Client: My target is RsfS, a ribosomal silencing factor from Bacillota: MTDSKTLVREIVKVLDEKKAMNIVAIETEEVTIVSDFFVIASGMSNTHTKSLADDVEYEIKKRLGIDPEHIEGRATGWILLDYGSVIVHVFQQESREYYNLERLWTDAKVFDISDILTQD

My starting minibinder has 92 residues: MNFAGLSKEEVEEKIENLIRILEERRDELTAEEIIEILEIGRQLAKDHGLENALMLKILLDYVEKNGLKRKDEVIDFMINIFKDMLKQVRAQ

In silico complex, binder last:
Amino acid sequence: MTDSKTLVREIVKVLDEKKAMNIVAIETEEVTIVSDFFVIASGMSNTHTKSLADDVEYEIKKRLGIDPEHIEGRATGWILLDYGSVIVHVFQQESREYYNLERLWTDAKVFDISDILTQD
Amino acid sequence: MNFAGLSKEEVEEKIENLIRILEERRDELTAEEIIEILEIGRQLAKDHGLENALMLKILLDYVEKNGLKRKDEVIDFMINIFKDMLKQVRAQ
């Protein structure tokens, strides 16, 4: 069983490799029971956003043997991949600003992924 | 709670009513009322194949755990989700 931190880091690697923007990981266990982490990233367009979500699903299955339990929002600018302990949010850039999901989690700890990111 | 028998127009009307309640009664809504609105929205999404059920579940859990913490942000988020649901229904 892959631990949630390892899953987060691999998801972030895929997103970074596929040129997702503004990748953030948030520790959510103190704020919600739904998950231990959110991973949040932006796509440059609706097409890129969908591609990022597809790439995460494909690569995480390939690398870790893990499928999401649920996927939602593929026809929207906010795609959600539920891995149980980790929920991945891929937003089209305008939708991320519109929903501003992060403001609900302002008090949550940021999980340090700076060693993974190649595009600081 | 089951909305599967509703017509497209009835679903639209229900979503429009939820948005109106959130917009007009924002300051008056209790945590329990917000939870009820989220449950209605979530069930509508499940029964009519709209792509928002998990998002509404996440928000419902937030309110159940945190009450009215960040109430305005929660309500704004709900309105945006319901508007997206309305677009999906209209496109069907």

Where does it sit?

Consultant: Its third and fourth helices and nearby loops cover a hydrophobic patch including target Trp78, Leu80 and Leu104, bordered by acidic Glu72, Asp82 and Asp107. The structures, and whether a replacement strengthens, weakens or preserves binding, are computed rather than measured. Each design modifies the parent sequence, the best so far. Replaced residues are always the binder's, and their contact partners the target's.

Client: What about histidine in place of Glu51, isoleucine in place of Asp61 and phenylalanine in place of Ile81?

Consultant: Loop residue Glu51 hydrogen-bonds to the Gly73 and Arg74 backbone, Asp61 on helix 3 to Thr32 and Ile33, and Ile81 on helix 4 touches Trp78. Predicted binding holds steady. Those hydrogen bonds disappear, suggesting they are dispensable or compensated.

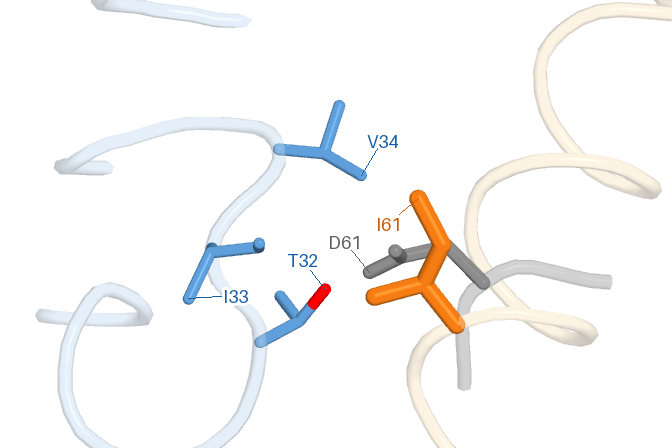
Isoleucine (orange) in place of binder Asp61 (gray), with target Thr32, Ile33 and Val34 (blue). Each close-up shows one of several predicted models, with close polar atoms joined by dashes; the text goes by what most predictions agree on, which may be fewer bonds.

Client: And arginine in place of Leu54, with glutamate in place of Asp61?

Consultant: Leu54, on helix 3, lies against Glu72, Leu80 and Asp82; Asp61 bonds to Thr32 and Ile33. The predicted effect is neutral. Arg54 forms a salt bridge with Asp82, perhaps offset by hydrogen bonds lost at binder positions 53 and 61.

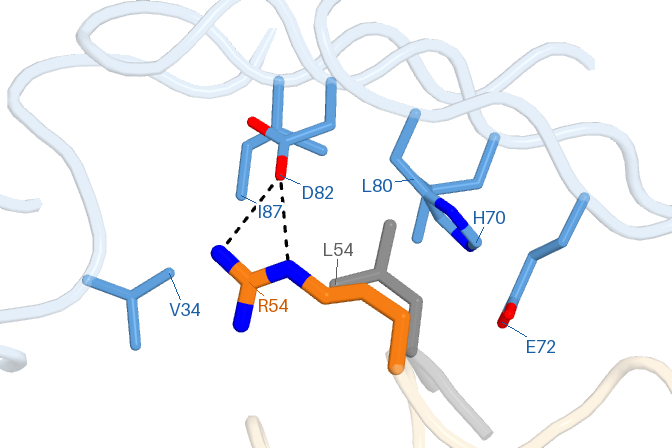
Arginine in place of binder Leu54, with target His70, Leu80 and Asp82.

Client: Tryptophan in place of Met55, arginine in place of Lys69 and phenylalanine in place of Val74?

Consultant: Met55 rests against Trp78 and Leu80, Lys69 pairs with Asp107, and Val74 grazes Leu104. The modelled interface deteriorates, and no reliable arrangement emerges. The larger rings may crowd the patch, but no replacement can be blamed individually.

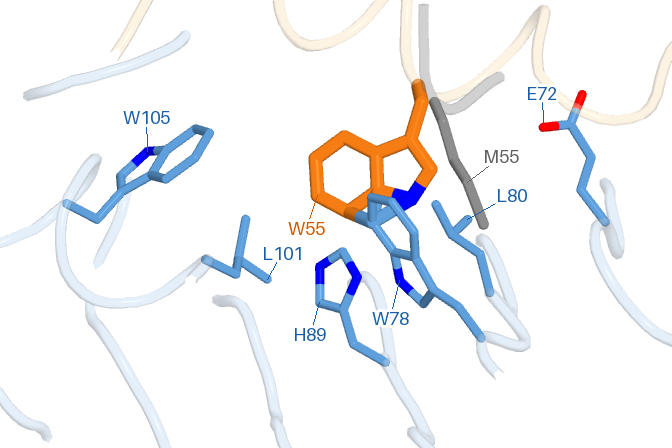
Tryptophan in place of binder Met55, with target Trp78 and Leu80.

Client: Arginine in place of Lys69, alanine in place of Ile81 and asparagine in place of Gln88?

Consultant: Lys69 reaches Asp107 from a loop, Ile81 touches Trp78, and Gln88 skims Thr76. Predicted binding is similar. All three contacts fade, so they seem secondary.

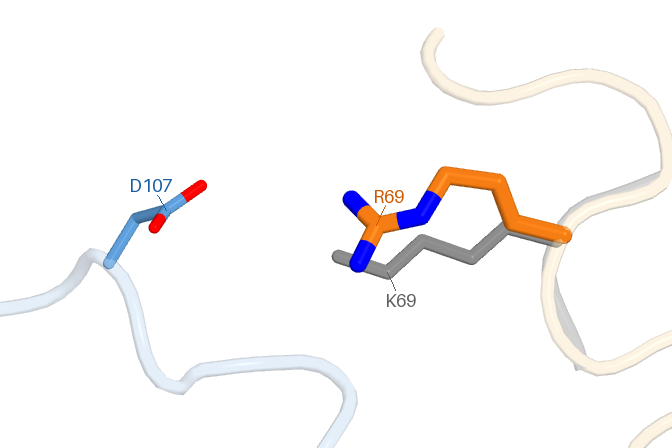
Arginine in place of binder Lys69 near target Asp107, with the old binder overlaid on the new pose.

Client: Aspartate in place of Glu51, with arginine in place of Leu54?

Consultant: Glu51 bonds to Gly73 and Arg74, while Leu54 meets Glu72, Leu80 and Asp82. The modelled interface is comparable. Arg54 again pairs with Asp82, while the shorter Asp51 loses the Arg74 bond, possibly an even trade.

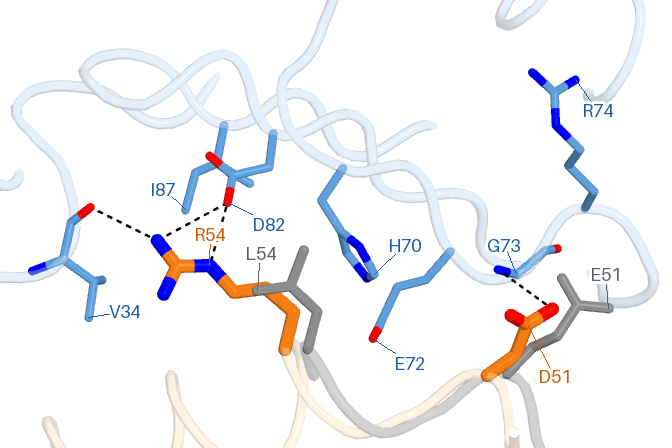
Binder replacements Asp51 and Arg54, with target Gly73, Arg74 and Asp82.

Client: How about isoleucine in place of Lys65 and tryptophan in place of Phe77?

Consultant: Lys65 on helix 3 bonds to Glu30's backbone; Phe77 on helix 4 nestles among Trp78, Tyr99, Leu101 and Leu104. Expected binding hardly moves. Ile65 loses that bond, while Trp77 gains one to Tyr99's backbone, which may compensate.

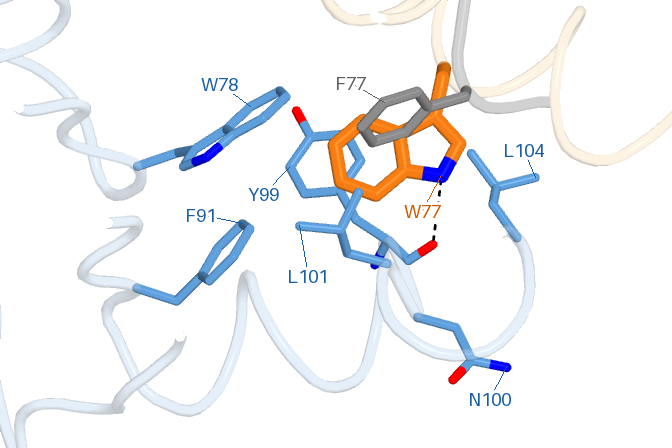
Tryptophan in place of binder Phe77, with target Trp78, Phe91 and Tyr99.

Client: Tryptophan in place of Tyr62, isoleucine in place of Phe77 and valine in place of Asn80?

Consultant: Tyr62 on helix 3 contacts Leu104 and Trp105, Phe77 occupies its hydrophobic cluster, and Asn80 hydrogen-bonds to Tyr98. The predicted effect is neutral. Trp62 and Val80 preserve packing, Ile77 retains only Leu104, and binder Asp84 gains a bond to Tyr99. These contacts don't fully explain the tolerance.

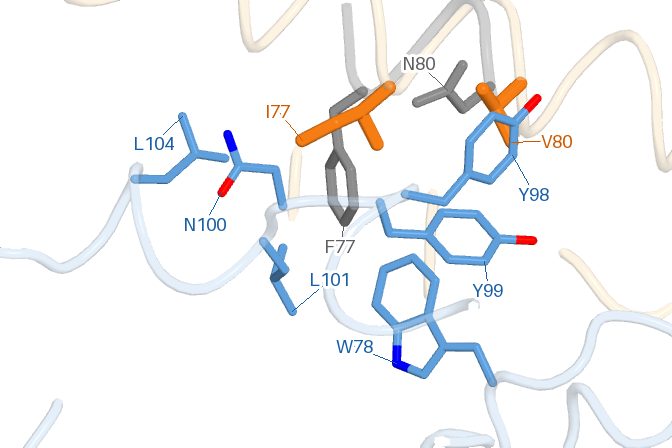
Binder replacements Ile77 and Val80, with target Tyr98, Tyr99 and Leu104.

Client: Glycine in place of Asp61 and lysine in place of Asn80?

Consultant: Asp61 engages the loop from Thr32 to Val34; Asn80 on helix 4 meets Tyr98 and Tyr99. The modelled interface improves, and this becomes the parent sequence. Gly61 makes little contact, while Lys80 keeps the packing and the bond to Tyr98's backbone. Removing an acid and adding a base may suit this acidic site, though their contributions aren't separated.

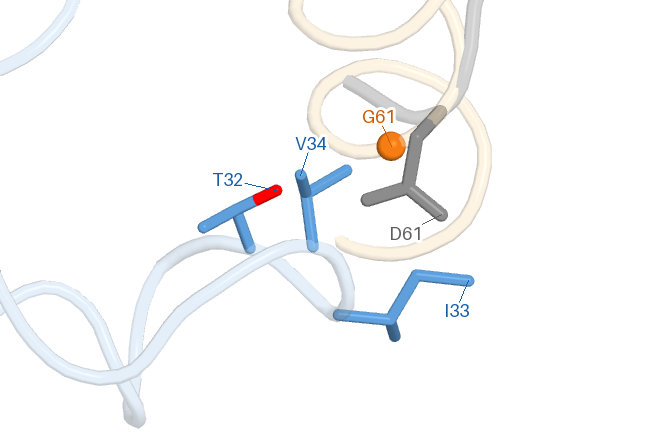
Glycine in place of binder Asp61, with target Thr32, Ile33 and Val34.

Client: Phenylalanine in place of Leu59, arginine in place of Tyr62 and leucine in place of Phe77?

Consultant: Leu59 only brushes Leu104, which Tyr62 and Phe77 both lie against. Predicted binding stays level. Phe59 now contacts Leu104 and Arg62 adds hydrogen bonds, perhaps balancing Leu77's reduced packing and binder Lys69's lost salt bridge.

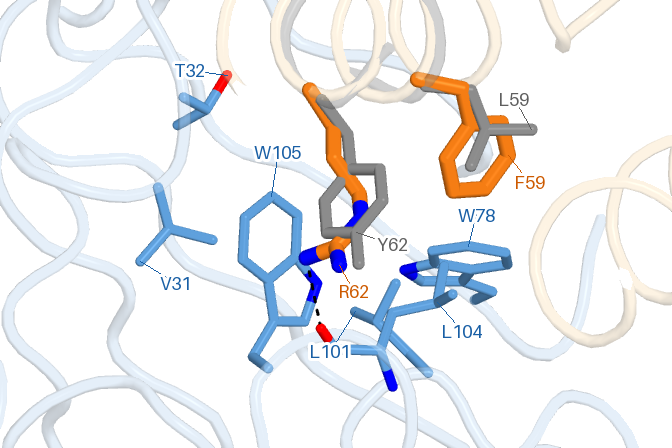
Binder replacements Phe59 and Arg62, with target Thr32, Leu104 and Trp105.

Client: Aspartate in place of Glu51, arginine in place of Asn52 and arginine in place of Lys57?

Consultant: Glu51 bonds to Gly73 and Arg74, its loop neighbour Asn52 grazes Glu72, and Lys57 touches Val34. This design is predicted to boost binding and becomes the parent sequence. Arg52 lies against Trp78 and hydrogen-bonds to Tyr99 and, through its backbone, Glu72. Arg57 pairs with Asp82. The arginines are the likelier contributors, since Asp51 appeared in a neutral design.

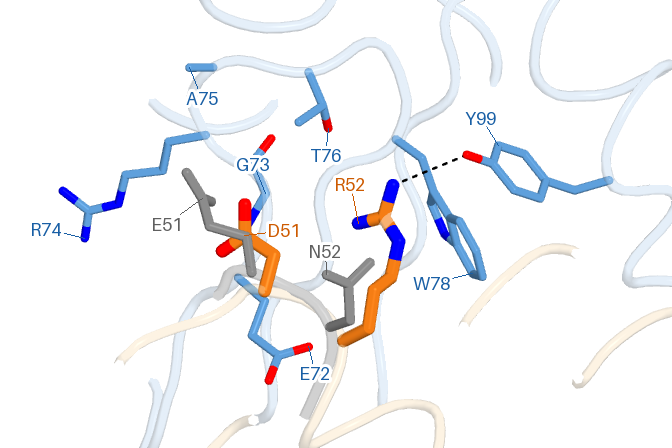
Binder replacements Asp51 and Arg52, with target Glu72, Gly73, Trp78 and Tyr99.

Client: What of leucine in place of Asn66 and tyrosine in place of Glu73?

Consultant: Asn66 on helix 3 bonds to Val31's backbone; Glu73 on helix 4 forms a salt bridge with Arg103. Modelled binding is much the same. Leu66 touches Val31 and Tyr73 hydrogen-bonds to Arg103, apparently adequate substitutes.

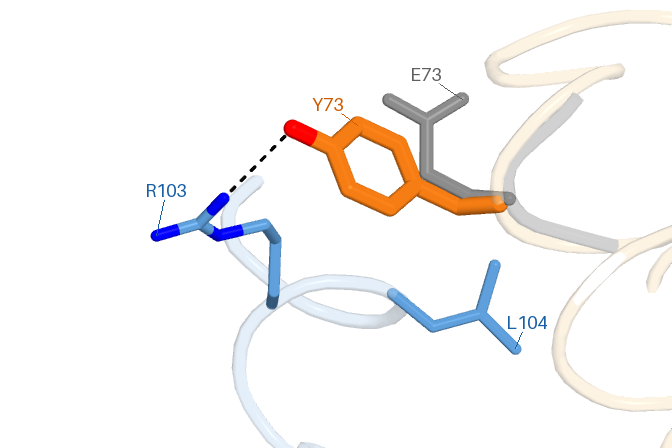
Tyrosine in place of binder Glu73, with target Arg103 and Leu104.

Client: Aspartate in place of Glu64 and arginine in place of Lys65?

Consultant: Glu64 skims Ile33, while Lys65 now bonds to Glu29's backbone and lies along Glu30 to Ile33. The predicted effect is negligible. Both charges are conserved, and Arg65 keeps only Val31 and Ile33, suggesting the other contacts matter little.

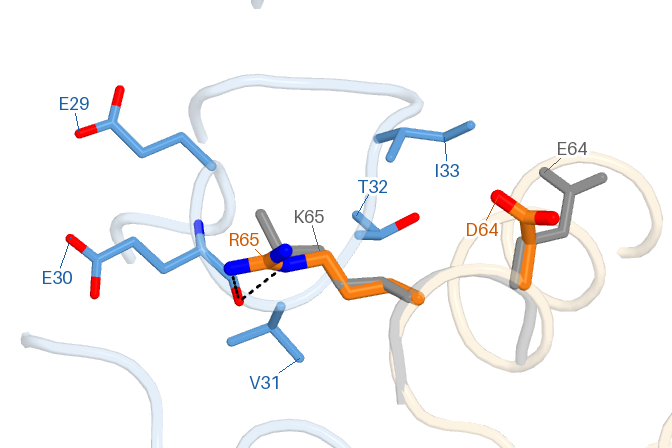
Binder replacements Asp64 and Arg65, with target Glu29 to Ile33.

Client: Serine in place of Tyr62 and threonine in place of Lys65?

Consultant: Tyr62 sits against Val31 and Trp105, and Lys65 follows that same target loop. The modelled interface holds its ground. Ser62 hydrogen-bonds to Val31 and Trp105, and Thr65 to Ile33, so small hydroxyl side chains may make up for lost bulk.

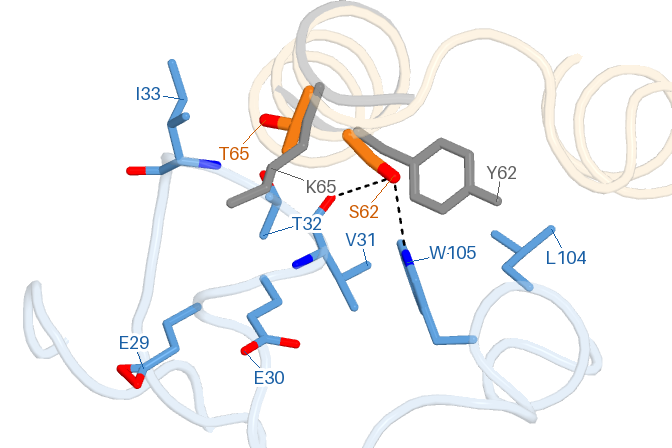
Binder replacements Ser62 and Thr65, with target Val31, Ile33 and Trp105.

Client: Methionine in place of Phe77 and valine in place of Ile81?

Consultant: Both originals touch Trp78 from helix 4. Binding is predicted to stay similar. Val81 loses steady contact, but flexible Met77 retains Trp78, Tyr99 and Leu101, suggesting a ring is optional here.

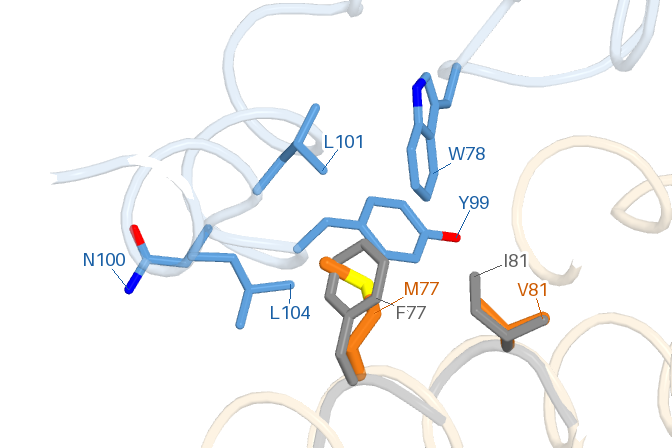
Binder replacements Met77 and Val81, with target Trp78, Tyr99 and Leu101.

Client: And histidine in place of Glu64, with lysine in place of Arg70?

Consultant: Glu64 hardly reaches Ile33; loop residue Arg70 touches Leu104, bonds to Thr106 and pairs with Asp107. The predicted effect is neutral. His64 stays peripheral, while Lys70 trades the salt bridge for bonds to the Arg103 and Leu104 backbone, plausibly of similar value.

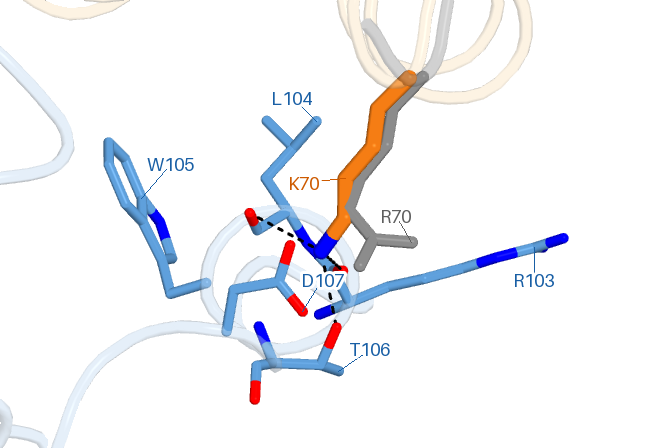
Lysine in place of binder Arg70, with target Arg103 to Asp107.

Client: Histidine in place of Arg52 and asparagine in place of Arg70?

Consultant: Arg52 engages Glu72, Trp78 and Tyr99; Arg70 reaches Leu104, Thr106 and Asp107. This pair is predicted to diminish binding. His52 loses the Tyr99 bond, and Asn70 nearly leaves the interface, probably because it is too short. Either could contribute.

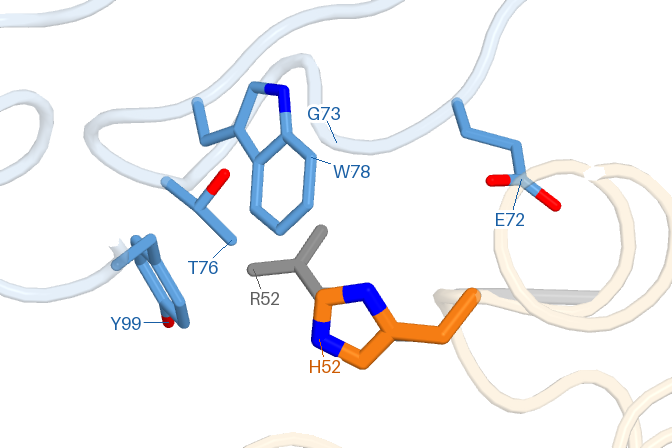
Histidine in place of binder Arg52, with target Glu72, Trp78 and Tyr99.

Client: Phenylalanine in place of Arg52 and tyrosine in place of Arg70?

Consultant: The arginines start with those same partners. Predicted binding is preserved. Phe52 also loses Tyr99, but Tyr70 touches Arg103 and hydrogen-bonds to Asp107. Reach at position 70 may therefore matter more than charge.

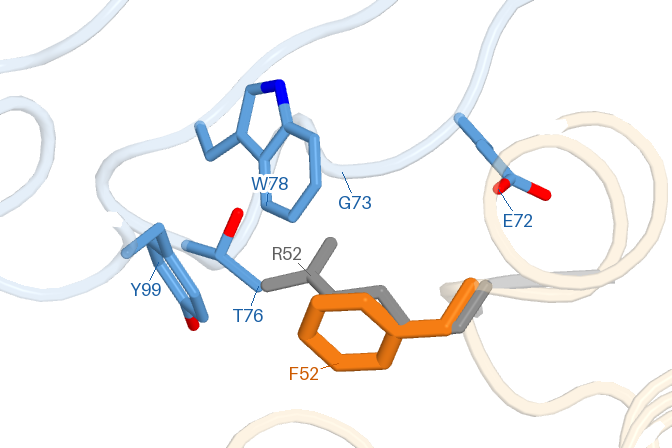
Phenylalanine in place of binder Arg52, with target Glu72, Trp78 and Tyr99.

Client: Proline in place of Ala53 and serine in place of Glu73?

Consultant: Ala53's backbone bonds to Glu72, and Glu73 pairs with Arg103. The modelled interface fares about equally. Both interactions vanish, as proline lacks an amide hydrogen and serine a charge, but a backbone bond from binder Met55 to Glu72 may compensate.

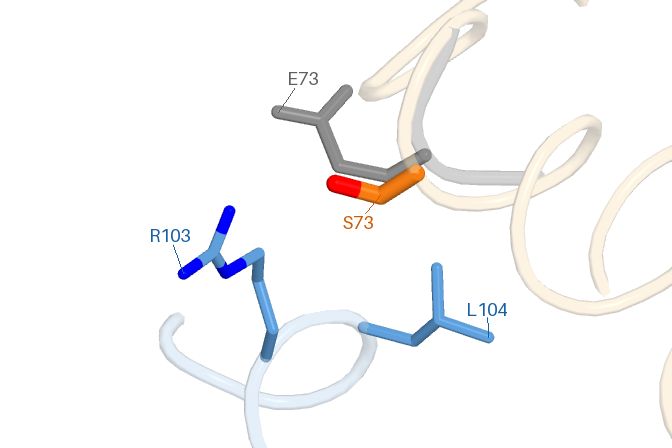
Serine in place of binder Glu73, with target Arg103 and Leu104.

Client: Arginine in place of Leu54 and serine in place of Lys65?

Consultant: Leu54 meets Glu72, Leu80 and Asp82; Lys65 runs along Glu29 to Ile33. The predicted effect is strongly positive, making this the parent sequence. Arg54 touches His70 and Leu80 and takes over the Asp82 salt bridge from binder Arg57. Ser65 makes little contact, while binder Arg52 switches from Tyr99 to Thr76, and binder Met55 and Tyr62 gain hydrogen bonds. Earlier Arg54 designs were neutral despite the same bridge, so the gain probably depends on Ser65 or the replacements already retained.

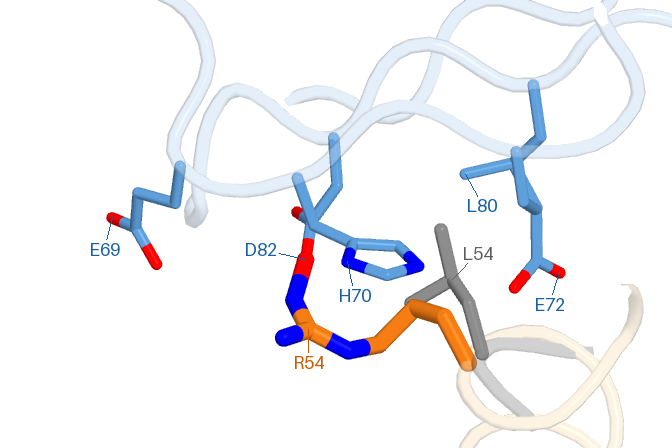
Arginine in place of binder Leu54, with target His70, Glu72, Leu80 and Asp82.

Client: Which design is best overall?

Consultant: That one, carrying Asp51, Arg52, Arg54, Arg57, Gly61, Ser65 and Lys80. Its interface is confidently modelled, and predicted binding is far better than at the start: MNFAGLSKEEVEEKIENLIRILEERRDELTAEEIIEILEIGRQLAKDHGLDRARMLRILLGYVESNGLKRKDEVIDFMIKIFKDMLKQVRAQ

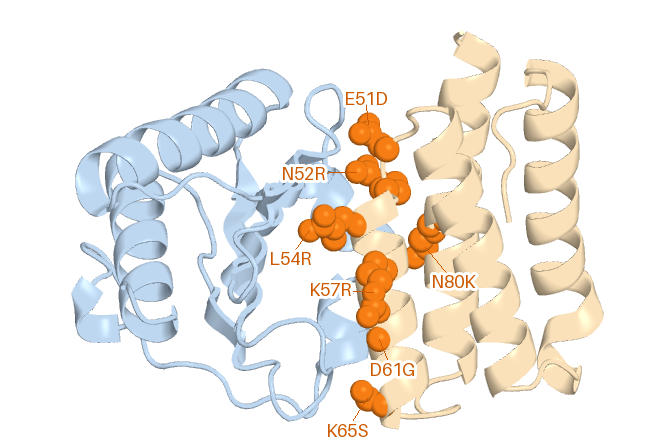
The final complex, with target pale blue, binder pale orange and side chains differing from the start as orange spheres.

Client: So what does this target want from a binder?

Consultant: The predictions favor backbone hydrogen bonds from binder positions 52 to 55 to target Glu72, beside a hydrophobic centre of binder Met55, Ile58, Tyr62 and Phe77. Position 77 accepts several hydrophobic side chains, and 62 also accepts polar ones that hydrogen-bond.

Around that centre, they favor long, mostly basic side chains: position 52 against target Trp78, 54 or 57 pairing with Asp82, 70 reaching the Asp107 loop, and 80 against Tyr98. Positions 61 and 65 can be small. These preferences come from combined replacements, so none is established alone.

The combinations to avoid are bulky rings introduced together at 55 and 74, and shorter side chains at 52 and 70 that leave the target's Asp107 loop beyond position 70's reach.